The starting design was a 117-residue nanobody (VHH) modelled against a bulb-type lectin domain-containing protein from Marasmiineae. All structures and effects on binding were computed by structure prediction, not measured.

Target sequence: MFLKQLLCVTALLASALSQSFVYPYGDELPENGALERGYGLISPSGAVTFGLTESGDLLLSALGKTLWSVTGTDASFVIMQPDGNLVAYTAQFVPVWFTNTVGNDHPYNLLCQDDGNLVLYEGGNIPVWYTNTAGQVP

Starting nanobody: EVQLVESGGGLVQPGRSLTLSCAASGFTYPFIAHGWYRQAPGKQRELVAAILASRPYYADSVKGRFTISRDNAKNSIYLQMNSLRPEDTALYYCAATESLDIRRKYWGQGTQVTVSS

Structure prediction before any mutation:
Amino acid sequence: MFLKQLLCVTALLASALSQSFVYPYGDELPENGALERGYGLISPSGAVTFGLTESGDLLLSALGKTLWSVTGTDASFVIMQPDGNLVAYTAQFVPVWFTNTVGNDHPYNLLCQDDGNLVLYEGGNIPVWYTNTAGQVP
Amino acid sequence: EVQLVESGGGLVQPGRSLTLSCAASGFTYPFIAHGWYRQAPGKQRELVAAILASRPYYADSVKGRFTISRDNAKNSIYLQMNSLRPEDTALYYCAATESLDIRRKYWGQGTQVTVSS
């Protein structure tokens, strides 16, 4: 009786602490791709996730460990703009965070990688912005 | 000098349709965001619809009734407003943001939409 009750409580607490997103893009956010609250990217192995939380935070995690985040904004979506800038906006289209990576060498895409890094690529293969979290997967 | 010129407002009966137009000129850089805001008397200006990086967005109150579109050759956007309601009565403003300075927003002068019997 007591052991079953303890297992239920710990399972509920673990479930309440984990962040889960919907992953319509897999590991890659292409030009014009957008992530609303509750949506994200997941690395090919499934170990690393990036997304916009229900509170508007940008969150990069690996196996429950936060690797990188942007908090304290009122972001409603983040979009990989075709001008090369990755921008988080409020519901009123006010920019609240951005990578400042405007350029002309298409395509621009954001990759959530198994090494723990989140990387914005120019021209398909040149990193122009990254979280610098490679190797931080537990 | 950037200019945004709205047209197409007017008085219509509930359930009817209107199309708003916004023509842009004088810009140096392409717009990353271009869209419509509205302000009813005694209320704050609110976003209605926008095209952001070629993706349309709508306020919840207008989803399914309003459609935004863009004609790049004419540097214009349009707002098709169907099934109009009295609560859609407002001054409608066109707004745009340049790609290289996403903090700078340009505004038109507004066009009045009045929905009443």
């Amino acid at each position: 009786m007591f052991l079953k009750q303890l297992l239920c409580v710990t399972a509920l607490l673990a479930s309440a602490l984990s962040q889960s997103f919907v992953y319509p893009y897999g590991d890659e956010l292409p030009e014009n791709g957008a992530l609303e609250r509750g949506y994200g990217l997941i690395s090919p192995s499934g170990a690393v996730t990036f997304g916009l939380t229900e509170s508007g935070d940008l969150l990069l995690s690996a196996l429950g460990k936060t690797l990188w985040s942007v908090t304290g904004t009122d972001a409603s979506f983040v979009i990989m703009q075709p001008d090369g800038n990755l921008v988080a906006y409020t519901a009123q289209f006010v920019p609240v965070w951005f990578t400042n990576t405007v350029g002309n060498d298409h395509p621009y895409n954001l990759l959530c990688q198994d090494d723990g890094n989140l990387v914005l690529y120019e021209g398909g293969n040149i990193p122009v912005w990254y979280t610098n979290t490679a190797g931080q997967v537990p | 000098e950037v200019q945004l010129v709205e047209s197409g407002g007017g008085l219509v009966q509930p359930g009817r349709s209107l199309t708003l137009s916004c023509a842009a000129s004088g810009f140096t850089y392409p717009f990353i965001a271009h869209g419509w805001y509205r302000q009813a008397p005694g209320k704050q200006r609110e976003l209605v619809a926008a095209i952001l990086a070629s993706r349309p967005y709508y306020a919840d109150s207008v989803k399914g009734r309003f459609t935004i579109s863009r004609d790049n050759a004419k540097n214009s956007i349009y707002l098709q407003m169907n099934s109009l309601r009295p609560e859609d009565t407002a001054l409608y403003y066109c707004a745009a943001t340049e790609s290289l300075d996403i903090r700078r927003k340009y505004w038109g002068q507004g066009t009045q939409v009045t929905v009443s019997s």

Numbering is sequential along each chain, not by an antibody scheme. The binder's CDR2 covered a hydrophobic patch formed by target Phe77, Ile79, Tyr89 and Phe93, with a salt bridge to nearby Glu36. CDR1 met target Gln81 and Asp83, while CDR3 lay against Val87, Pro95, Phe98 and Val102. Binder framework residues Tyr37 and Leu47 hydrogen-bonded to target Gln92. Each step was made from, and compared with, the best design so far, called the reference.

## Step 1: Tyr57 to Phe

Binder Tyr57, which rested on target Phe77 and Phe93, became Phe. The change was predicted to be neutral and was not kept. Phe57 touched the same two rings, suggesting that the hydroxyl contributed little.

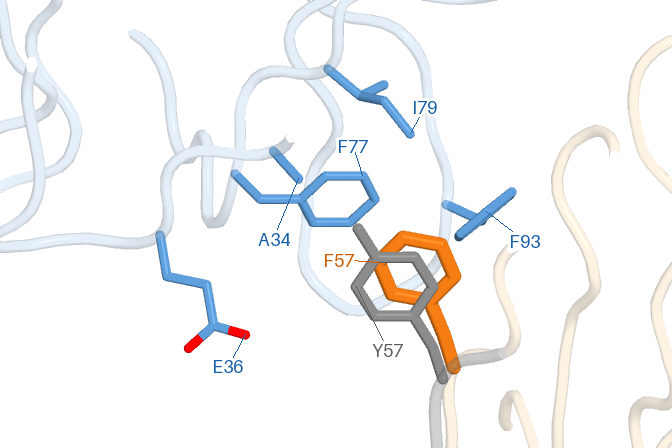
Binder Tyr57 (gray) to Phe (orange), with target residues including Phe77 and Phe93 in blue. The close-ups each come from a single predicted structure, whose polar contacts are dashed; a bond that most other predictions lack is treated as absent in the text.

## Step 2: Tyr57 to Thr, Ile102 to Leu

Binder Tyr57 became Thr, and Ile102, which contacted target Val87, Pro95 and Phe98, became Leu. Predicted binding was far weaker, so the reference stood. The variant could not be placed reliably on the target. Losing the ring, altering the branching at position 102, or both could have been responsible.

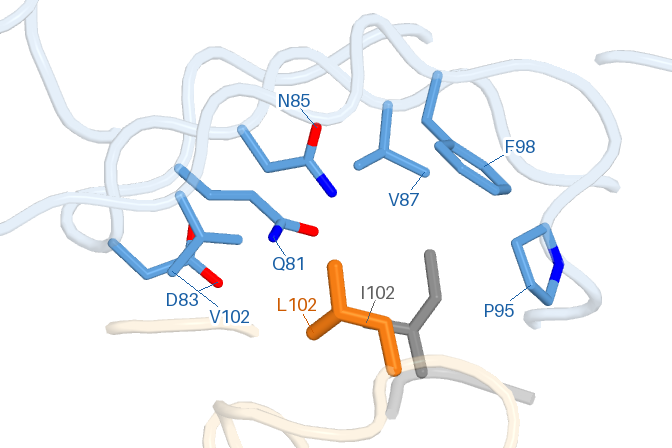
Ile102 to Leu, overlaid on the reference pose near target Val87, Pro95 and Phe98.

## Step 3: Ser54 to His

In CDR2, Ser54 only grazed target Asn32 and was replaced by His. Predicted affinity was much lower, and the change was dropped. No dependable pose emerged. So light a contact explains little, though the ring may have lacked room.

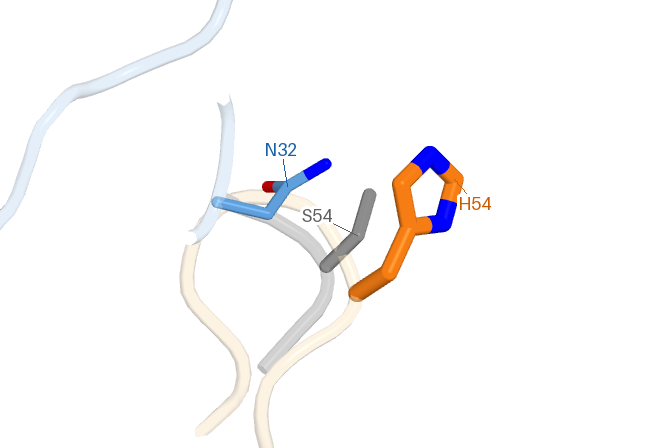
Ser54 to His, overlaid on the reference pose beside target Asn32.

## Step 4: Arg55 to Lys

Binder Arg55, which lay against target Ala34 and formed the salt bridge to Glu36, became Lys. This was predicted to diminish binding sharply, and Arg stayed. The pose became uncertain although the charge was preserved, so arginine's reach or its broad guanidinium group probably mattered.

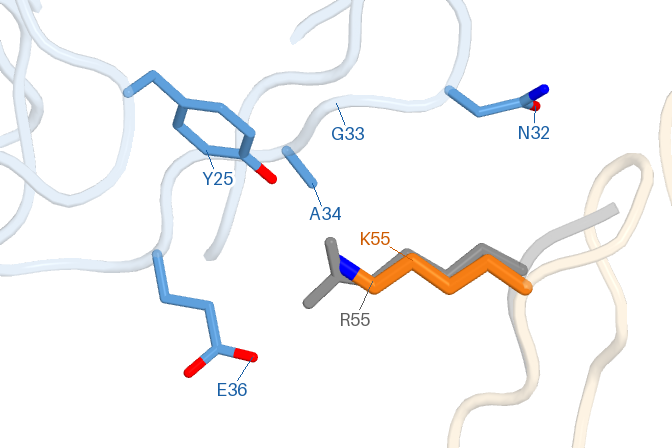
Arg55 to Lys, overlaid on the reference pose near target Ala34 and Glu36.

## Step 5: Ala50 to Ser, Tyr57 to Arg

Two binder residues touching target Phe93 changed together, Ala50 to Ser and Tyr57 to Arg. The pair was expected to hurt greatly and was set aside. New contacts could not be assigned. Both changes brought polarity to an aromatic patch, a plausible cost that cannot be divided between them.

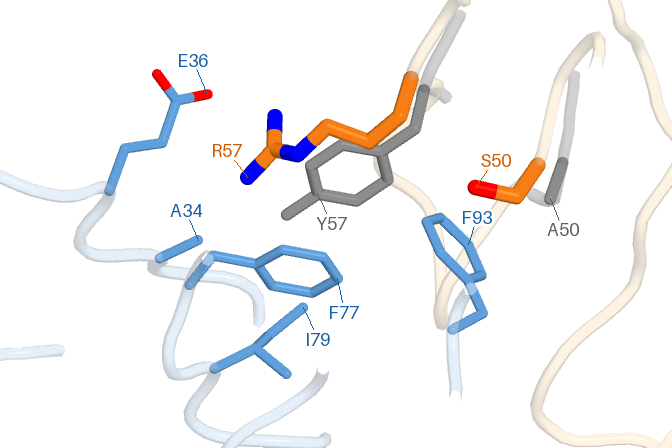
Ala50 to Ser and Tyr57 to Arg, overlaid on the reference pose near target Phe77 and Phe93.

## Step 6: Ile32 to Val, Ile102 to Pro

Binder Ile32, against target Gln81 and Asp83, became Val, while Ile102, on the patch around target Phe98, became Pro. Predicted binding was much weaker, and neither was kept. The placement was unreliable. Both changes trimmed hydrophobic surface, and proline might also have distorted CDR3.

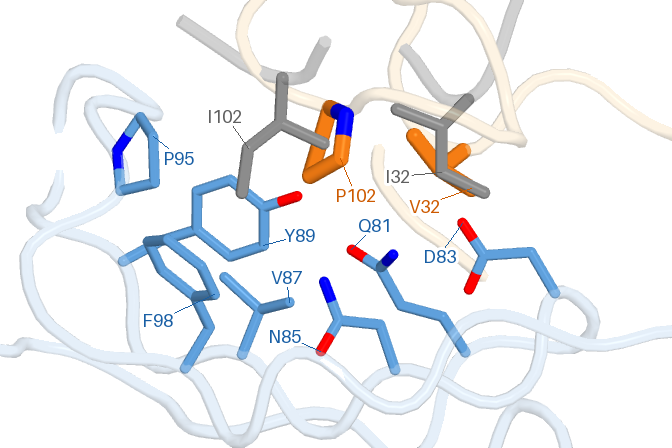
Ile32 to Val and Ile102 to Pro, with target Gln81, Asp83, Val87, Pro95 and Phe98.

## Step 7: Leu52 to His, Ile102 to Tyr

Binder Leu52, nestled among target Phe77, Ile79, Tyr89 and Phe93, became His, and Ile102 on the neighbouring patch became Tyr. The combination was predicted to be strongly deleterious and was discarded. It gave no trustworthy pose. His may have been too polar, or Tyr too large.

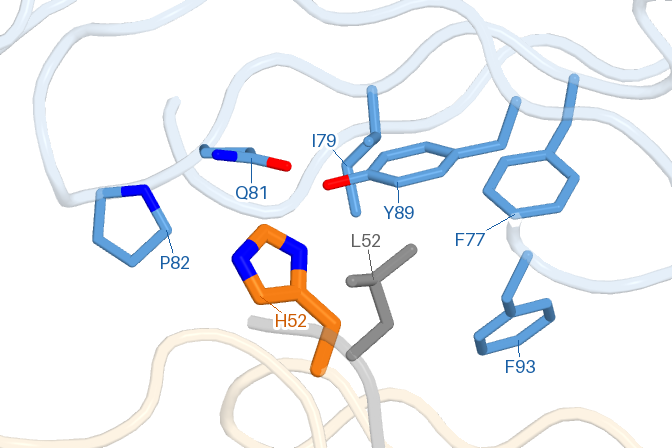
Leu52 to His, overlaid on the reference pose among target Phe77, Ile79, Tyr89 and Phe93.

## Step 8: Ile32 to Arg

Arg replaced binder Ile32 next to target Gln81 and Asp83. Predicted affinity was far lower, leaving the reference unchanged. A salt bridge to Asp83 was conceivable, but no clear pose supported one. The site may suit a compact nonpolar side chain better.

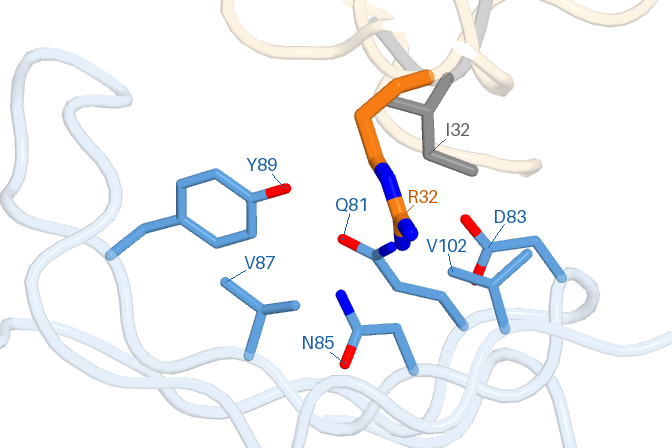
Ile32 to Arg, overlaid on the reference pose near target Gln81 and Asp83.

## Step 9: Ala53 to Glu

Binder Ala53, tucked against target Gln81 and Pro82, became Glu. The change was expected to hurt badly, so Ala remained. The new contacts were unresolved. Crowding, or repulsion from target Asp83, was a possible cause.

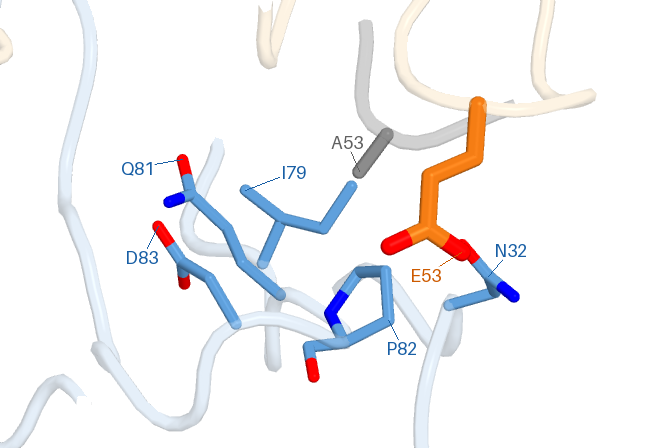
Ala53 to Glu, overlaid on the reference pose near target Gln81, Pro82 and Asp83.

## Step 10: Ser54 to Asn, Ser99 to His

Binder Ser54, beside target Asn32, became Asn, and Ser99, hydrogen-bonded to target Asp83, became His. Together they were predicted to diminish binding greatly and were not retained. The pose was again doubtful. As in step 3, position 54 may have resisted a larger residue, but His99 could equally have been at fault.

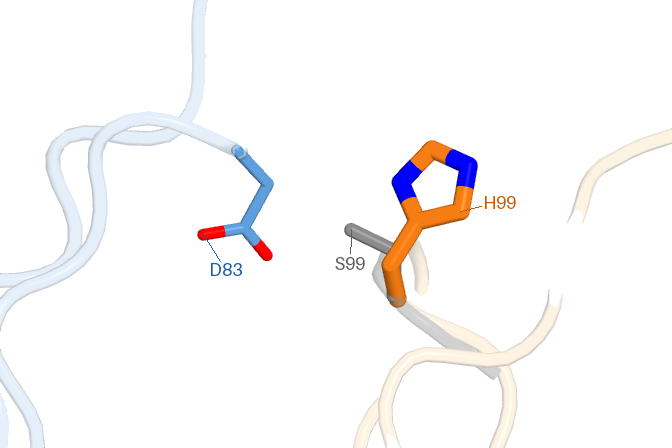
Ser99 to His, overlaid on the reference pose beside target Asp83.

## Step 11: Arg55 to Ile

Binder Arg55, the partner of target Glu36, became Ile. Predicted binding was far weaker, and the starting design remained the reference. No convincing pose was found. Ile cannot form a salt bridge, and together with the Lys result this suggested a need for both arginine's charge and its shape.

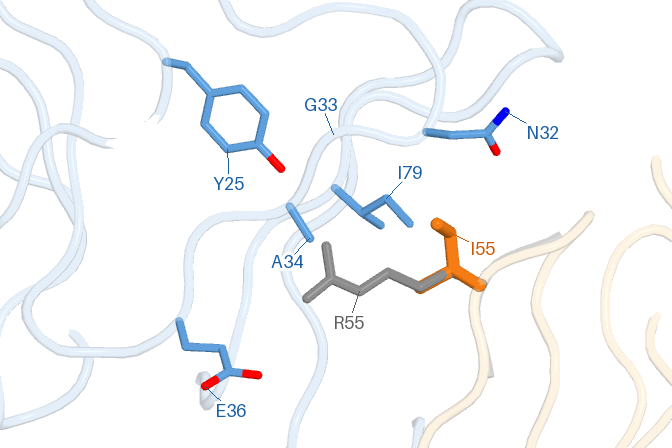
Arg55 to Ile, overlaid on the reference pose near target Ala34 and Glu36.

## Step 12: Pro56 to Thr, Thr97 to Arg

Pro56 in CDR2 became Thr, and Thr97 in CDR3 became Arg. Neither original residue touched the target consistently. The pair was predicted to boost binding greatly, and this variant became the reference.

Arg97 hydrogen-bonded to the backbone of target Phe93 and lay against Pro95, whereas Thr56 only brushed Phe93. The pose shifted, bringing binder Tyr29, Arg55 and Tyr57 against target Val102, Phe77 and Gln92, respectively. Binder Leu47 left target Phe93, Ala53 left target Pro82, and Ser99 lost its bond to target Asp83. Arg97 offered the more visible explanation, but removing proline may also have let CDR2 settle, and neither change was tested alone.

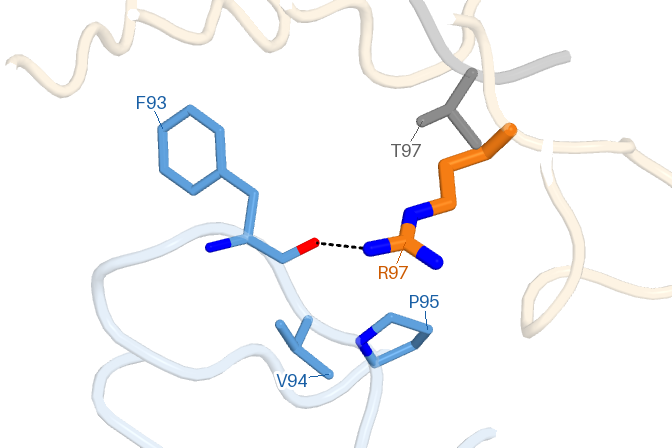
Thr97 to Arg, with target Phe93, Val94 and Pro95.

## Step 13: Phe31 to Ile

Phe31 in CDR1, in marginal contact with target Pro82, became Ile. Predicted affinity was essentially unchanged, and Phe was retained. Ile31 made no lasting contact. Binder Tyr29 and Leu100 lost touch with target Val102, and Arg97 lost its hydrogen bond, hinting that these contacts were not decisive.

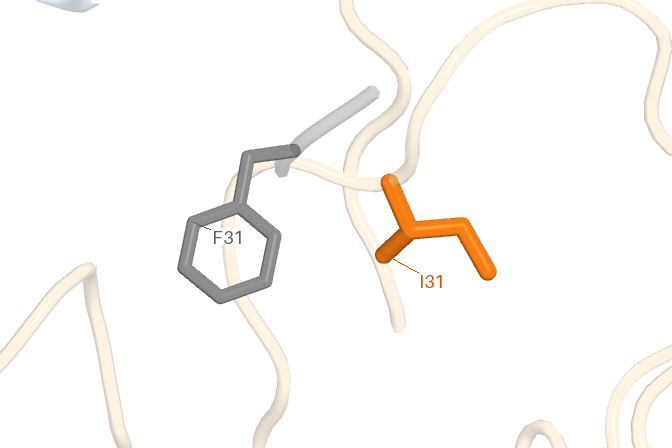
Phe31 to Ile, with the old binder overlaid on the new pose and no target residue near enough to draw.

## Step 14: Ala50 to Pro

Binder Ala50, against target Phe93, became Pro. Predicted binding was weaker, so the reference held. Pro50 still touched Phe93, and binder Ser99 regained its bond to target Asp83. These contacts did not explain the loss; proline may have strained the backbone.

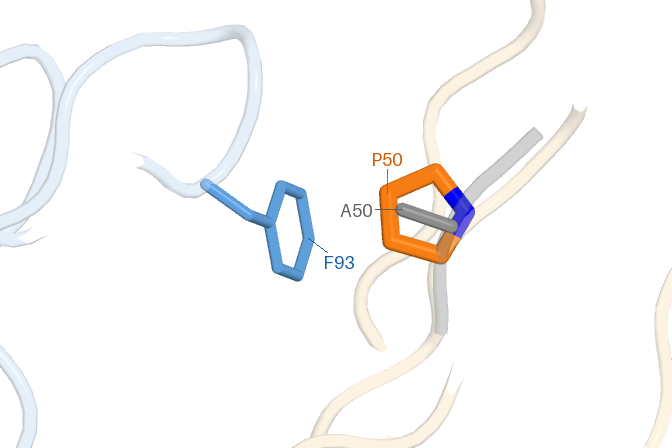
Ala50 to Pro, beside target Phe93.

## Step 15: Ala33 to Val

Ala33 in CDR1, which had no consistent target contact, became Val. This was predicted to be beneficial and was carried forward. Val33 reached target Tyr89, so its extra methyl groups probably filled space beside the aromatic patch.

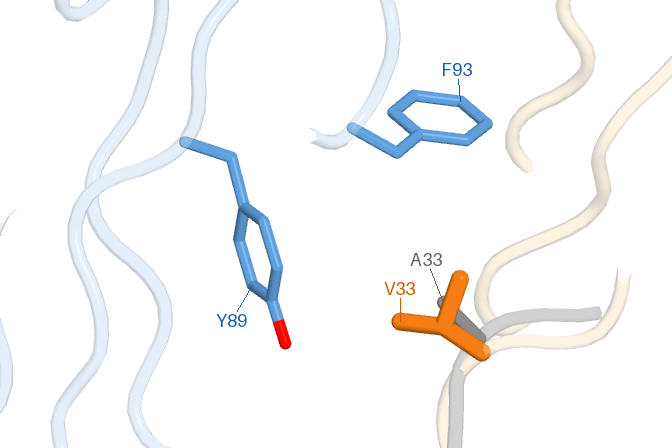
Ala33 to Val, with target Tyr89 and Phe93.

## Step 16: His34 to Met

Binder His34, also without a regular partner on the target, became Met. Predicted affinity was higher, and the change joined the reference. Met34 made no stable target contact either, so the contacts gave no explanation. Better packing within the nanobody was one possibility.

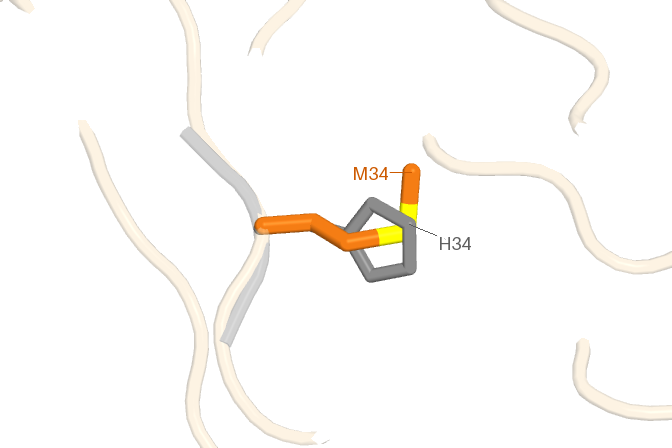
His34 to Met, with no target residue near enough to draw.

## Step 17: Leu52 to Asp

Binder Leu52, now against target Phe77, Tyr89 and Phe93, became Asp. The change was predicted to be severely deleterious and was rejected. No reliable pose remained. Burying a charge among aromatic rings is costly, and a need for nonpolar packing here would also fit step 7.

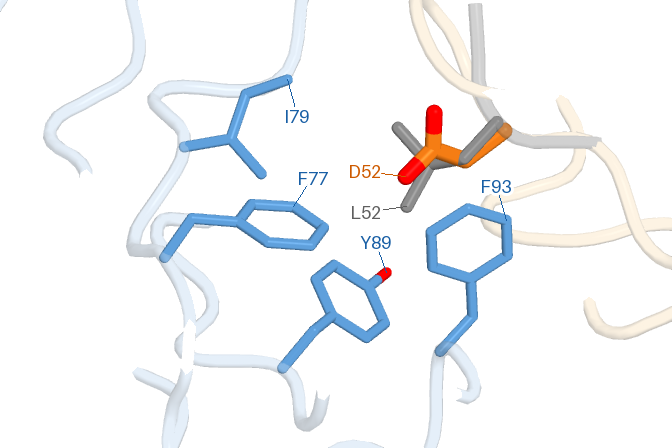
Leu52 to Asp, overlaid on the reference pose among target Phe77, Ile79, Tyr89 and Phe93.

## What the target wants

The best design came from step 16 and carried Ala33 to Val, His34 to Met, Pro56 to Thr and Thr97 to Arg. Its interface was modelled with confidence, and its predicted binding was far stronger than the starting design's.

Final nanobody: EVQLVESGGGLVQPGRSLTLSCAASGFTYPFIVMGWYRQAPGKQRELVAAILASRTYYADSVKGRFTISRDNAKNSIYLQMNSLRPEDTALYYCAARESLDIRRKYWGQGTQVTVSS

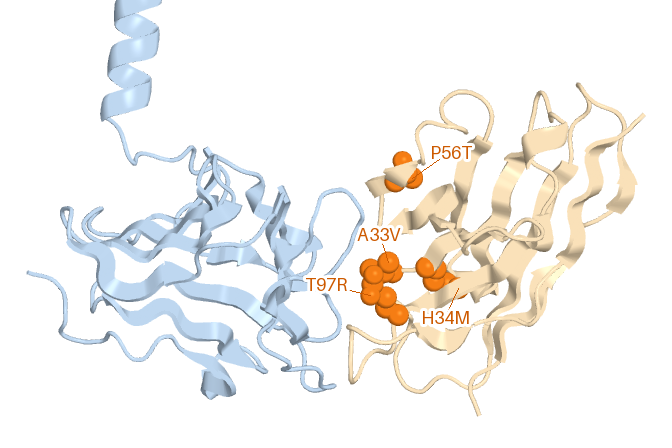
The final complex, with the target pale blue, the binder pale orange and side chains that differ from the start as orange spheres.

The predictions favored nonpolar cover for target Phe77, Tyr89 and Phe93, supplied by binder Leu52, Val33, a small Ala50 and an aromatic ring at 57. They favored Arg specifically at binder position 55, opposite target Glu36, and compact nonpolar residues at 32 and 53. Binder Ile102 covered the patch around target Phe98; every replacement fared poorly, though none was tested alone. Binder Arg97, reaching the backbone of target Phe93, was favored together with Thr56, and Met34 was expected to help indirectly.

The predictions argued against the charges tried at binder positions 32, 52 and 53, larger residues at 54, proline at 50, and even the conservative Lys at 55.